# Fitting an antibody Fv to a MarR family regulator

The surface this antibody covers is a loop flanked by helices, where exposed leucines lie among charged and polar side chains. It belongs to a MarR family winged helix-turn-helix transcriptional regulator from Desulfuromonadales. Every structure and outcome here is computed, and none comes from measurement.

Target sequence: MEKIERLEHLYPELLGRMGRLRALVHEGIDLTYNQYKTLLTIAASGRCSLGDLGRELEVAMSSASQMVDRLVAQGLVQRQQDADNRRQVIIRLTPRGQALIGELRRGILARYRKLLKALDPAEQEELVTAFESIARILGKVT

Starting Fv: VH: QVQLVQSGAEVKKPGASVKVSCKAFGYTFTVFYIHWVRQAPGQGLEWVGWIDPYNGETNYAQKFQGRVTMTRDTSISTAYMELSRLRSDDTAVYYCARAIILGTPPSIWGQGTMVTVSS VL: DIQMTQSPSSVSASVGDRVTIACRASESIENDLNWYQQRPGKAPQLLIYAASILRSGVPSRFSGSGSGTDFTLTINSLQPEDFATYYCQQSYSSRVTFGGGTKLEIK

In silico complex, binder last:
Amino acid sequence: MEKIERLEHLYPELLGRMGRLRALVHEGIDLTYNQYKTLLTIAASGRCSLGDLGRELEVAMSSASQMVDRLVAQGLVQRQQDADNRRQVIIRLTPRGQALIGELRRGILARYRKLLKALDPAEQEELVTAFESIARILGKVT
Amino acid sequence: QVQLVQSGAEVKKPGASVKVSCKAFGYTFTVFYIHWVRQAPGQGLEWVGWIDPYNGETNYAQKFQGRVTMTRDTSISTAYMELSRLRSDDTAVYYCARAIILGTPPSIWGQGTMVTVSS
Amino acid sequence: DIQMTQSPSSVSASVGDRVTIACRASESIENDLNWYQQRPGKAPQLLIYAASILRSGVPSRFSGSGSGTDFTLTINSLQPEDFATYYCQQSYSSRVTFGGGTKLEIK
Repeated sequence: MEKIERLEHLYPELLGRMGRLRALVHEGIDLTYNQYKTLLTIAASGRCSLGDLGRELEVAMSSASQMVDRLVAQGLVQRQQDADNRRQVIIRLTPRGQALIGELRRGILARYRKLLKALDPAEQEELVTAFESIARILGKVT
Repeated sequence: QVQLVQSGAEVKKPGASVKVSCKAFGYTFTVFYIHWVRQAPGQGLEWVGWIDPYNGETNYAQKFQGRVTMTRDTSISTAYMELSRLRSDDTAVYYCARAIILGTPPSIWGQGTMVTVSS
Repeated sequence: DIQMTQSPSSVSASVGDRVTIACRASESIENDLNWYQQRPGKAPQLLIYAASILRSGVPSRFSGSGSGTDFTLTINSLQPEDFATYYCQQSYSSRVTFGGGTKLEIK
């Protein structure tokens, strides 16, 4: 109970600050969250089925298919029949899609470097350590 | 820093052509779309078209089809818009603007190039 | 092509006022509607994309709403720097179109 109460107090402020941090890091990346997350999900798996995409984005299969259709039309992703399961379609980035993701990631990294310069070295280490702890602990329950 | 820098102001006679340049800095030129948008004095924004620097593909507003040509030179990270058979009502500021992909807004704008068509 | 109609064409307001600008698409554009601010002599600047998402660095007094065909830009507590022209623009089609603009003037 005491731990839950402390989290309830902290949570609204943390959400606000994390939102501002995300905005600062993603300045100049004018994509919707779903557009960006779709591209990242496809990039991370290397062999992403439409079902995998729907689950990761928490959307219906038809919505995931429409998202993919738009990206295919733009030459950023392609559909490919799975060599191991011919009834399954795999979604992959094209070389152009890989280049786009690379550019977006470089922009994000540049923003992180700028933000870290505003902190002294002890604060930088403290921040990184906190995120590492959050990622490890939340990985157990998600 | 990401920016687009356009060529300087032009004065042309009716019937001539103009070619405006847009040089990209601070990002990989071939990865993002370039839109061209114009604005006549005291008027609103009017889309002229886009070019995909990756493959050179273009799409033009119907009003400009047959008179506009958009090209790029990837070796110097520069996009171009050429408008032919100029008329006085082509007098406008011409902007280039970068969009990440189709379906996203043109969000990084050049400073604009004034093109004046006068007899 | 998708026609974008803005209203009003101009509005006169005082610092501190709340201002609402409307934009209507000739057919559904889902939420693919963007708002730009243009100050005199400057290039347009993106304020809002996907109908309601504030671009990084845009003050929270700006908000966007709507979907389908009807969209609204709202400025709560108008500031001196907000006197400018505002444009809506659709990104639904590969062929982009802008609204006619709304000039916001000091009263």

Binder residues carry H: (heavy) or L: (light), and target residues have no prefix. Numbering runs sequentially along each chain.

In the starting model, H:I100 and L:Y49 lie against the target loop at D30 and L31, while L:R55 forms a salt bridge with D30. H:V31 and H:F32 cover the helix around L100 and E103. Further salt bridges join H:D52 to R96 and L:D32 to R70.

## 1. H:R98N + L:E30W + L:D32Q

This mutant is predicted to bind far worse than the start. It cannot be placed reliably, so its contacts are unknown. Originally H:R98 has no stable target contact, L:E30 grazes R70, and L:D32 pairs with that arginine. Neutral glutamine cannot keep the salt bridge, a plausible cause that is not isolated here.

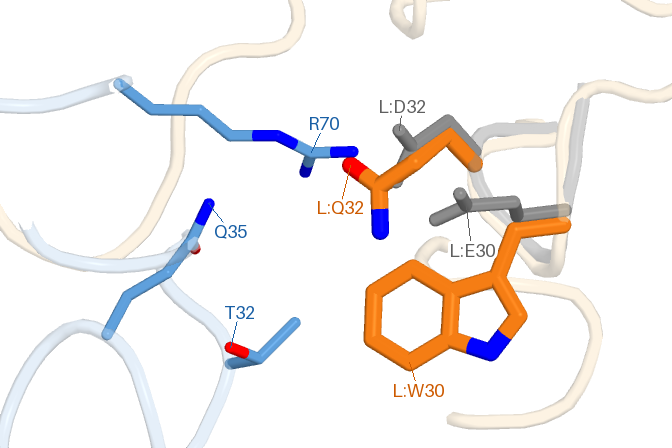
L:D32Q and L:E30W, overlaid on the earlier pose near T32, Q35 and R70, with old side chains gray, new ones orange and target residues blue. These views use one predicted model apiece and draw its polar contacts as dashes; the description keeps to bonds found in a majority of the models.

## 2. H:T104S + L:Y49W

The pair underperforms the start badly in silico and has no dependable binding geometry. H:T104 only skims the target, whereas framework residue L:Y49 rests on D30 and L31 and hydrogen-bonds to the L31 backbone. Tryptophan is bulkier and lacks the hydroxyl, so it may fit this loop poorly.

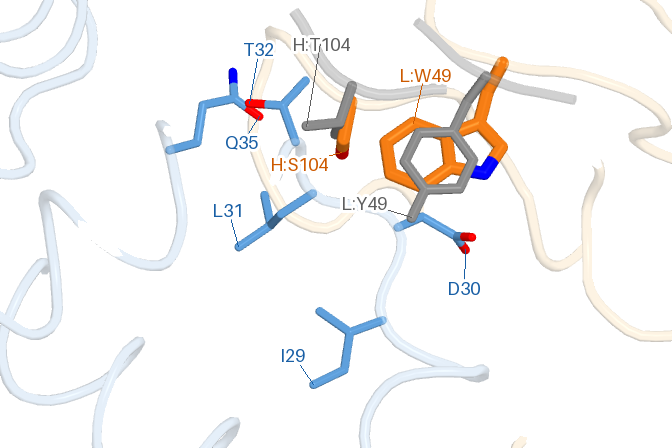
L:Y49W and H:T104S beside target residues I29 to T32 and Q35.

## 3. H:Y27W

Predicted binding stays level with the start. In CDR-H1, the larger ring turns a glancing contact with E103 into fuller packing, without evident benefit. The starting Fv remains the best design so far.

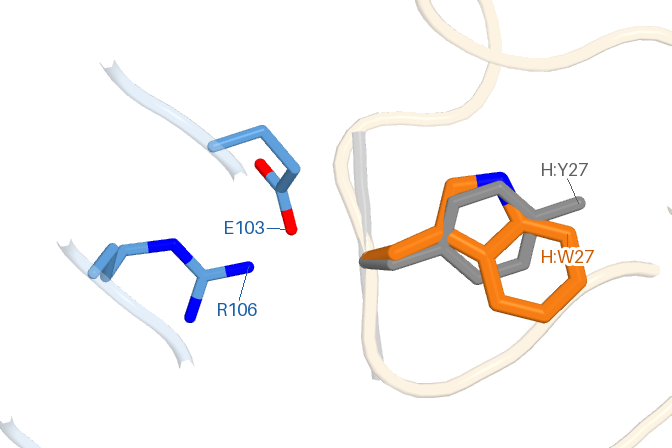
H:Y27W with E103 and R106.

## 4. H:I100L + L:R55Q

Together these substitutions are expected to hurt severely, and the mutant's placement is uncertain. In the start, H:I100 of CDR-H3 fits against I29, D30, L31 and L104, and L:R55 of CDR-L2 offsets the charge of D30. Altered branching, the lost charge or both could weaken the hold on the loop.

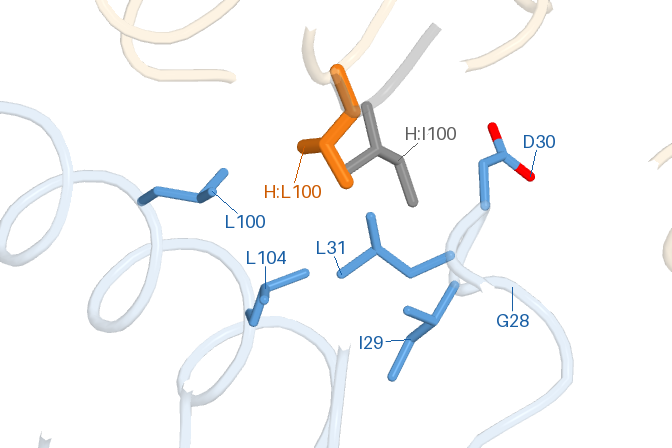
H:I100L among G28 to L31, L100 and L104.

## 5. H:V31L + L:I53T

This mutant is predicted to bind better than the start, and both substitutions carry forward. In CDR-H1, H:L31 meets A99, L100 and E103 as valine did, but its longer side chain may fill the space more closely. L:T53 gives up isoleucine's contact with T32. Elsewhere, H:F32 gains L104, and H:Y33 loses its hydrogen bond to R96.

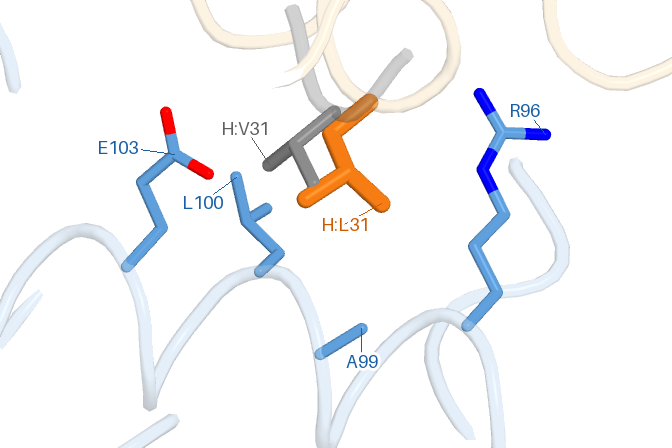
H:V31L facing R96, A99, L100 and E103.

## 6. H:T104S

Serine outperforms the best design so far in silico and is kept. Threonine at this CDR-H3 position leans on target L31, while serine only brushes D30, L31 and Q35. Removing the methyl group may let its neighbors settle: H:I101 now contacts Q35, and the H:G103 backbone hydrogen-bonds to it. This points to L:Y49W as the likelier problem in mutant 2, although the background differs.

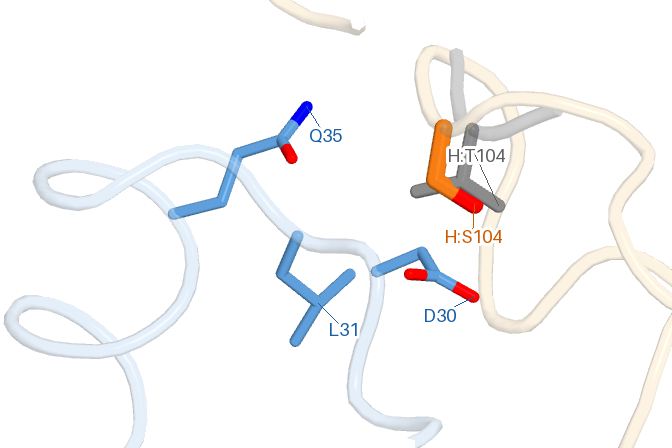
H:T104S near D30, L31 and Q35.

## 7. H:E57K + H:G103N + L:V96L

Little change is predicted relative to mutant 6. H:N103 preserves the backbone hydrogen bond to Q35. The other positions, in CDR-H2 and CDR-L3, make no lasting target contact before or after, which may explain why even a charge reversal is tolerated.

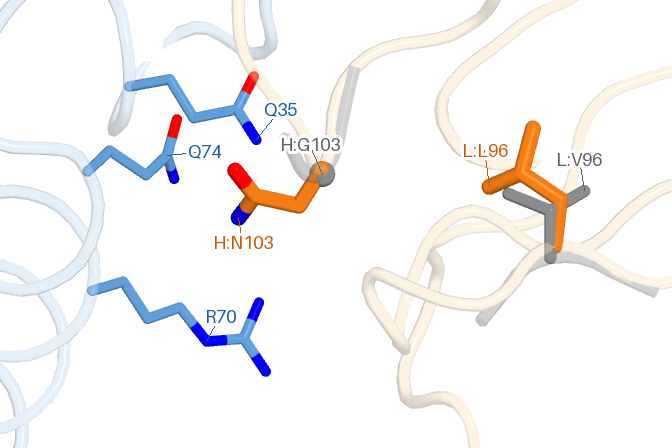
H:G103N and L:V96L with Q35, R70 and Q74.

## 8. H:L31V + H:S104T + L:Y92H

This combination is predicted to bind far worse than mutant 6. Valine loses E103, and histidine loses tyrosine's faint contact with R70. Threonine skims the same residues as serine, but the Q35 contacts of H:I101 and H:G103 disappear, and H:F32 leaves L104. New packing of H:Y33 against R96 and H:I101 against Q74 apparently cannot compensate.

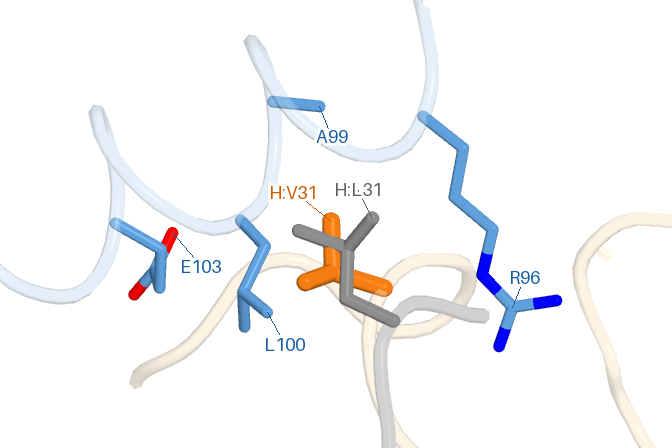
H:L31V alongside R96, A99, L100 and E103.

## 9. H:G103N

Alone, this substitution is expected to be about neutral. Asparagine retains the backbone bond to Q35 and adds a hydrogen bond to Q74. Such a bond may gain little because both partners must give up bonds to water.

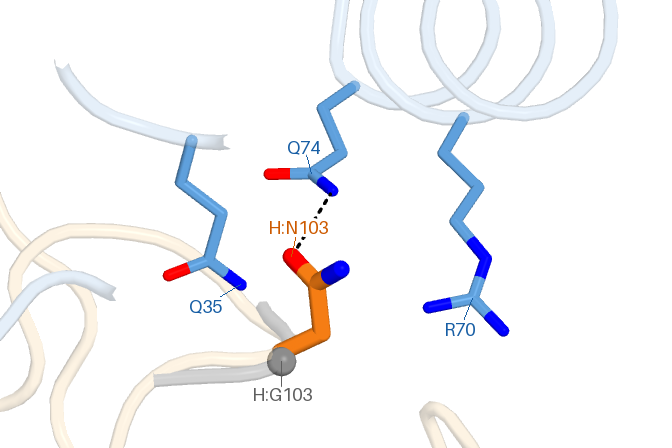
H:G103N near Q35, R70 and Q74.

## 10. H:G103N + L:E30G + L:Y92H

In silico, this mutant roughly matches mutant 6. L:H92 in CDR-L3 hydrogen-bonds to R70, but H:N103 loses the backbone bond and merely grazes Q35, R70 and Q74. Gain and loss may cancel. Neither L:E30 nor its glycine replacement holds the target.

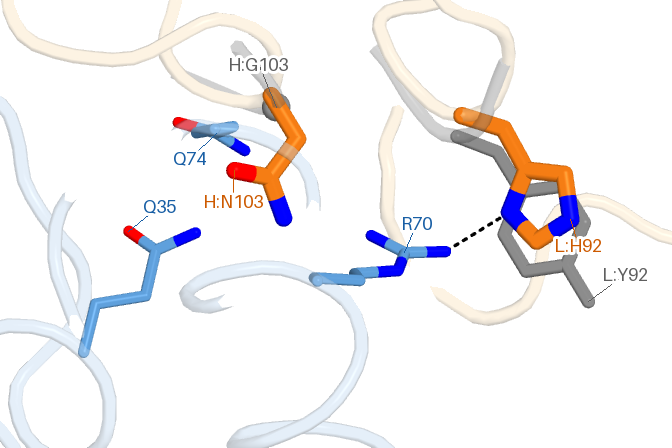
H:G103N and L:Y92H with Q35, R70 and Q74.

## 11. H:L31V

Restoring valine alone is expected to hurt relative to mutant 6. It still reaches A99 and E103 but loses target L100, as does H:I100. This isolates a benefit of leucine, probably the reach needed to complete a hydrophobic cluster.

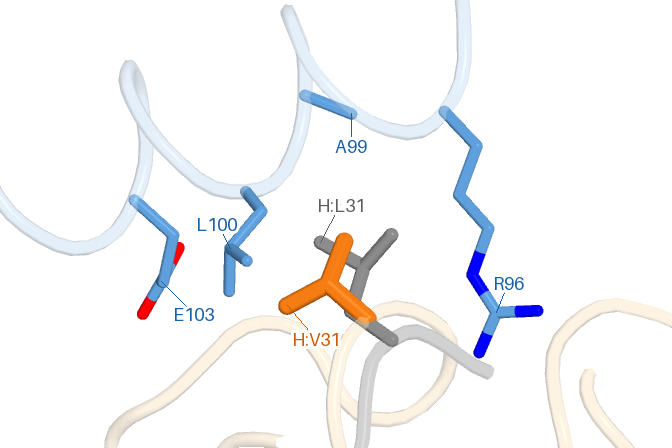
H:L31V opposite R96, A99, L100 and E103.

## 12. H:G103N + L:Y92H

The pair is predicted to bind about as well as mutant 6. Histidine again bonds to R70 while the backbone bond to Q35 is lost, and H:P105 also leaves D30. The resemblance to mutant 10 suggests that L:E30G matters little there.

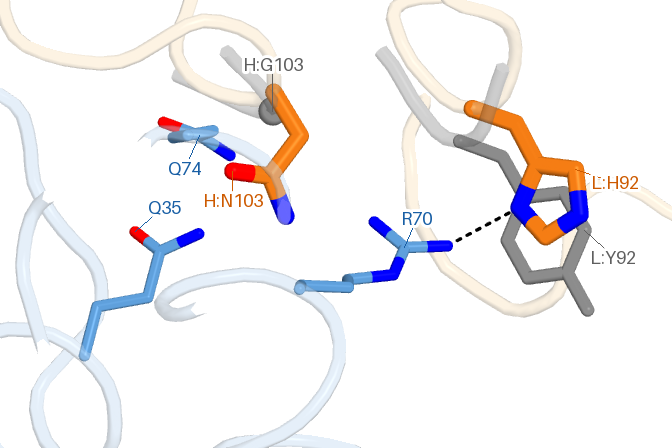
H:G103N and L:Y92H beside Q35, R70 and Q74.

## 13. L:V96L

This substitution makes no appreciable difference in silico. Neither valine nor leucine at this CDR-L3 position engages the target consistently.

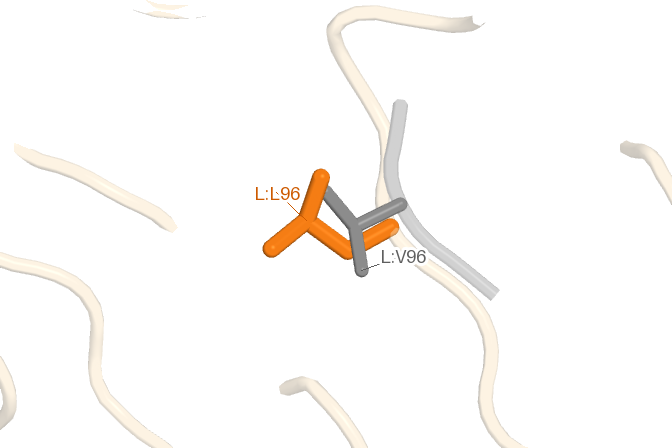
L:V96L, with no target residue near enough to draw.

## 14. H:I100W + H:S107A + L:Y49H

Predicted binding is essentially unchanged, so mutant 6 remains the best design so far. Tryptophan keeps isoleucine's contacts and adds a hydrogen bond to the G28 backbone. Alanine still touches D30 but lacks serine's hydrogen bond, and histidine only brushes L31 and T32. H:L31 also loses E103, and H:F32 loses L100 and L104. The large ring may offset these losses, but the effects cannot be separated.

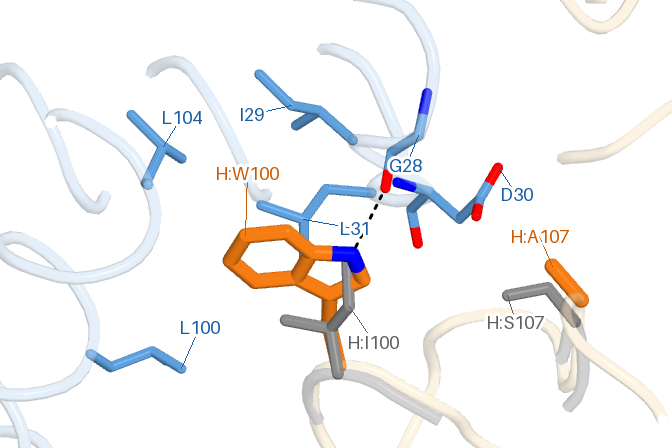
H:I100W and H:S107A among G28 to L31, L100 and L104.

## 15. H:G103N + L:S91N + L:V96L

This mutant outperforms mutant 6 in silico, and all three substitutions are kept. H:N103 holds the backbone bond to Q35 and now lies against R70. L:N91 lightly touches R70, where serine had no steady partner, and L:L96 stays off the target. Since the other two substitutions are neutral singly and in mutant 7, L:S91N may be the deciding addition, perhaps in cooperation with them.

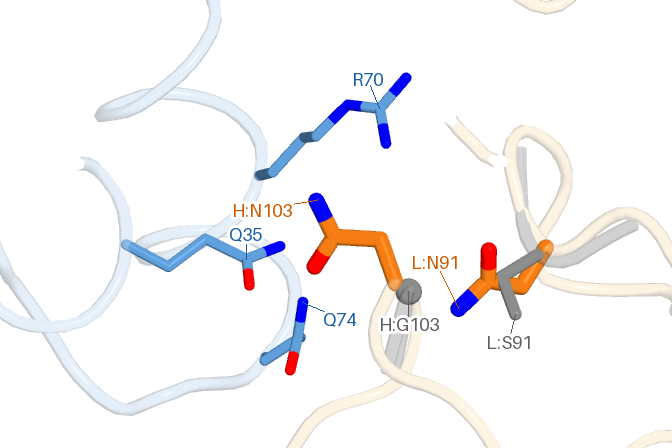
H:G103N and L:S91N around Q35, R70 and Q74.

## What this target wants from a binder

Mutant 15 is the best overall and is predicted to bind far better than the start, with a confidently modelled interface. It carries H:V31L + H:G103N + H:T104S + L:I53T + L:S91N + L:V96L.

Final Fv: VH: QVQLVQSGAEVKKPGASVKVSCKAFGYTFTLFYIHWVRQAPGQGLEWVGWIDPYNGETNYAQKFQGRVTMTRDTSISTAYMELSRLRSDDTAVYYCARAIILNSPPSIWGQGTMVTVSS VL: DIQMTQSPSSVSASVGDRVTIACRASESIENDLNWYQQRPGKAPQLLIYAASTLRSGVPSRFSGSGSGTDFTLTINSLQPEDFATYYCQQNYSSRLTFGGGTKLEIK

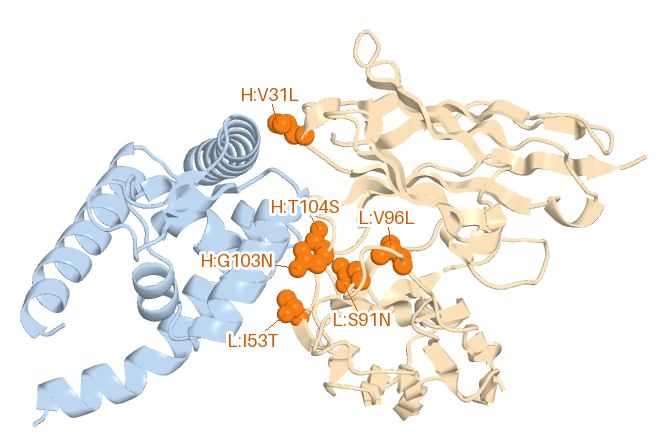
The final complex, with the target pale blue, the binder pale orange and side chains that differ from the start as orange spheres.

The predictions favor hydrophobic cover over target L31, L100 and L104, supplied by H:L31, H:F32, H:I100 and H:I101. Around D30, they favor keeping the positive L:R55 and the aromatic L:Y49. Serine is preferred to threonine at H:104, apparently because it lets CDR-H3 reach Q35. The target's arginines keep acidic partners, H:D52 for R96 and L:D32 for R70, with asparagines at H:103 and L:91 favored in combination near R70.

Avoid shortening H:L31 to valine. Be wary of tryptophan at L:49 and of neutralizing L:D32 or L:R55, although those warnings rest on combined substitutions. An extra hydrogen bond or a larger ring does not by itself ensure better predicted binding.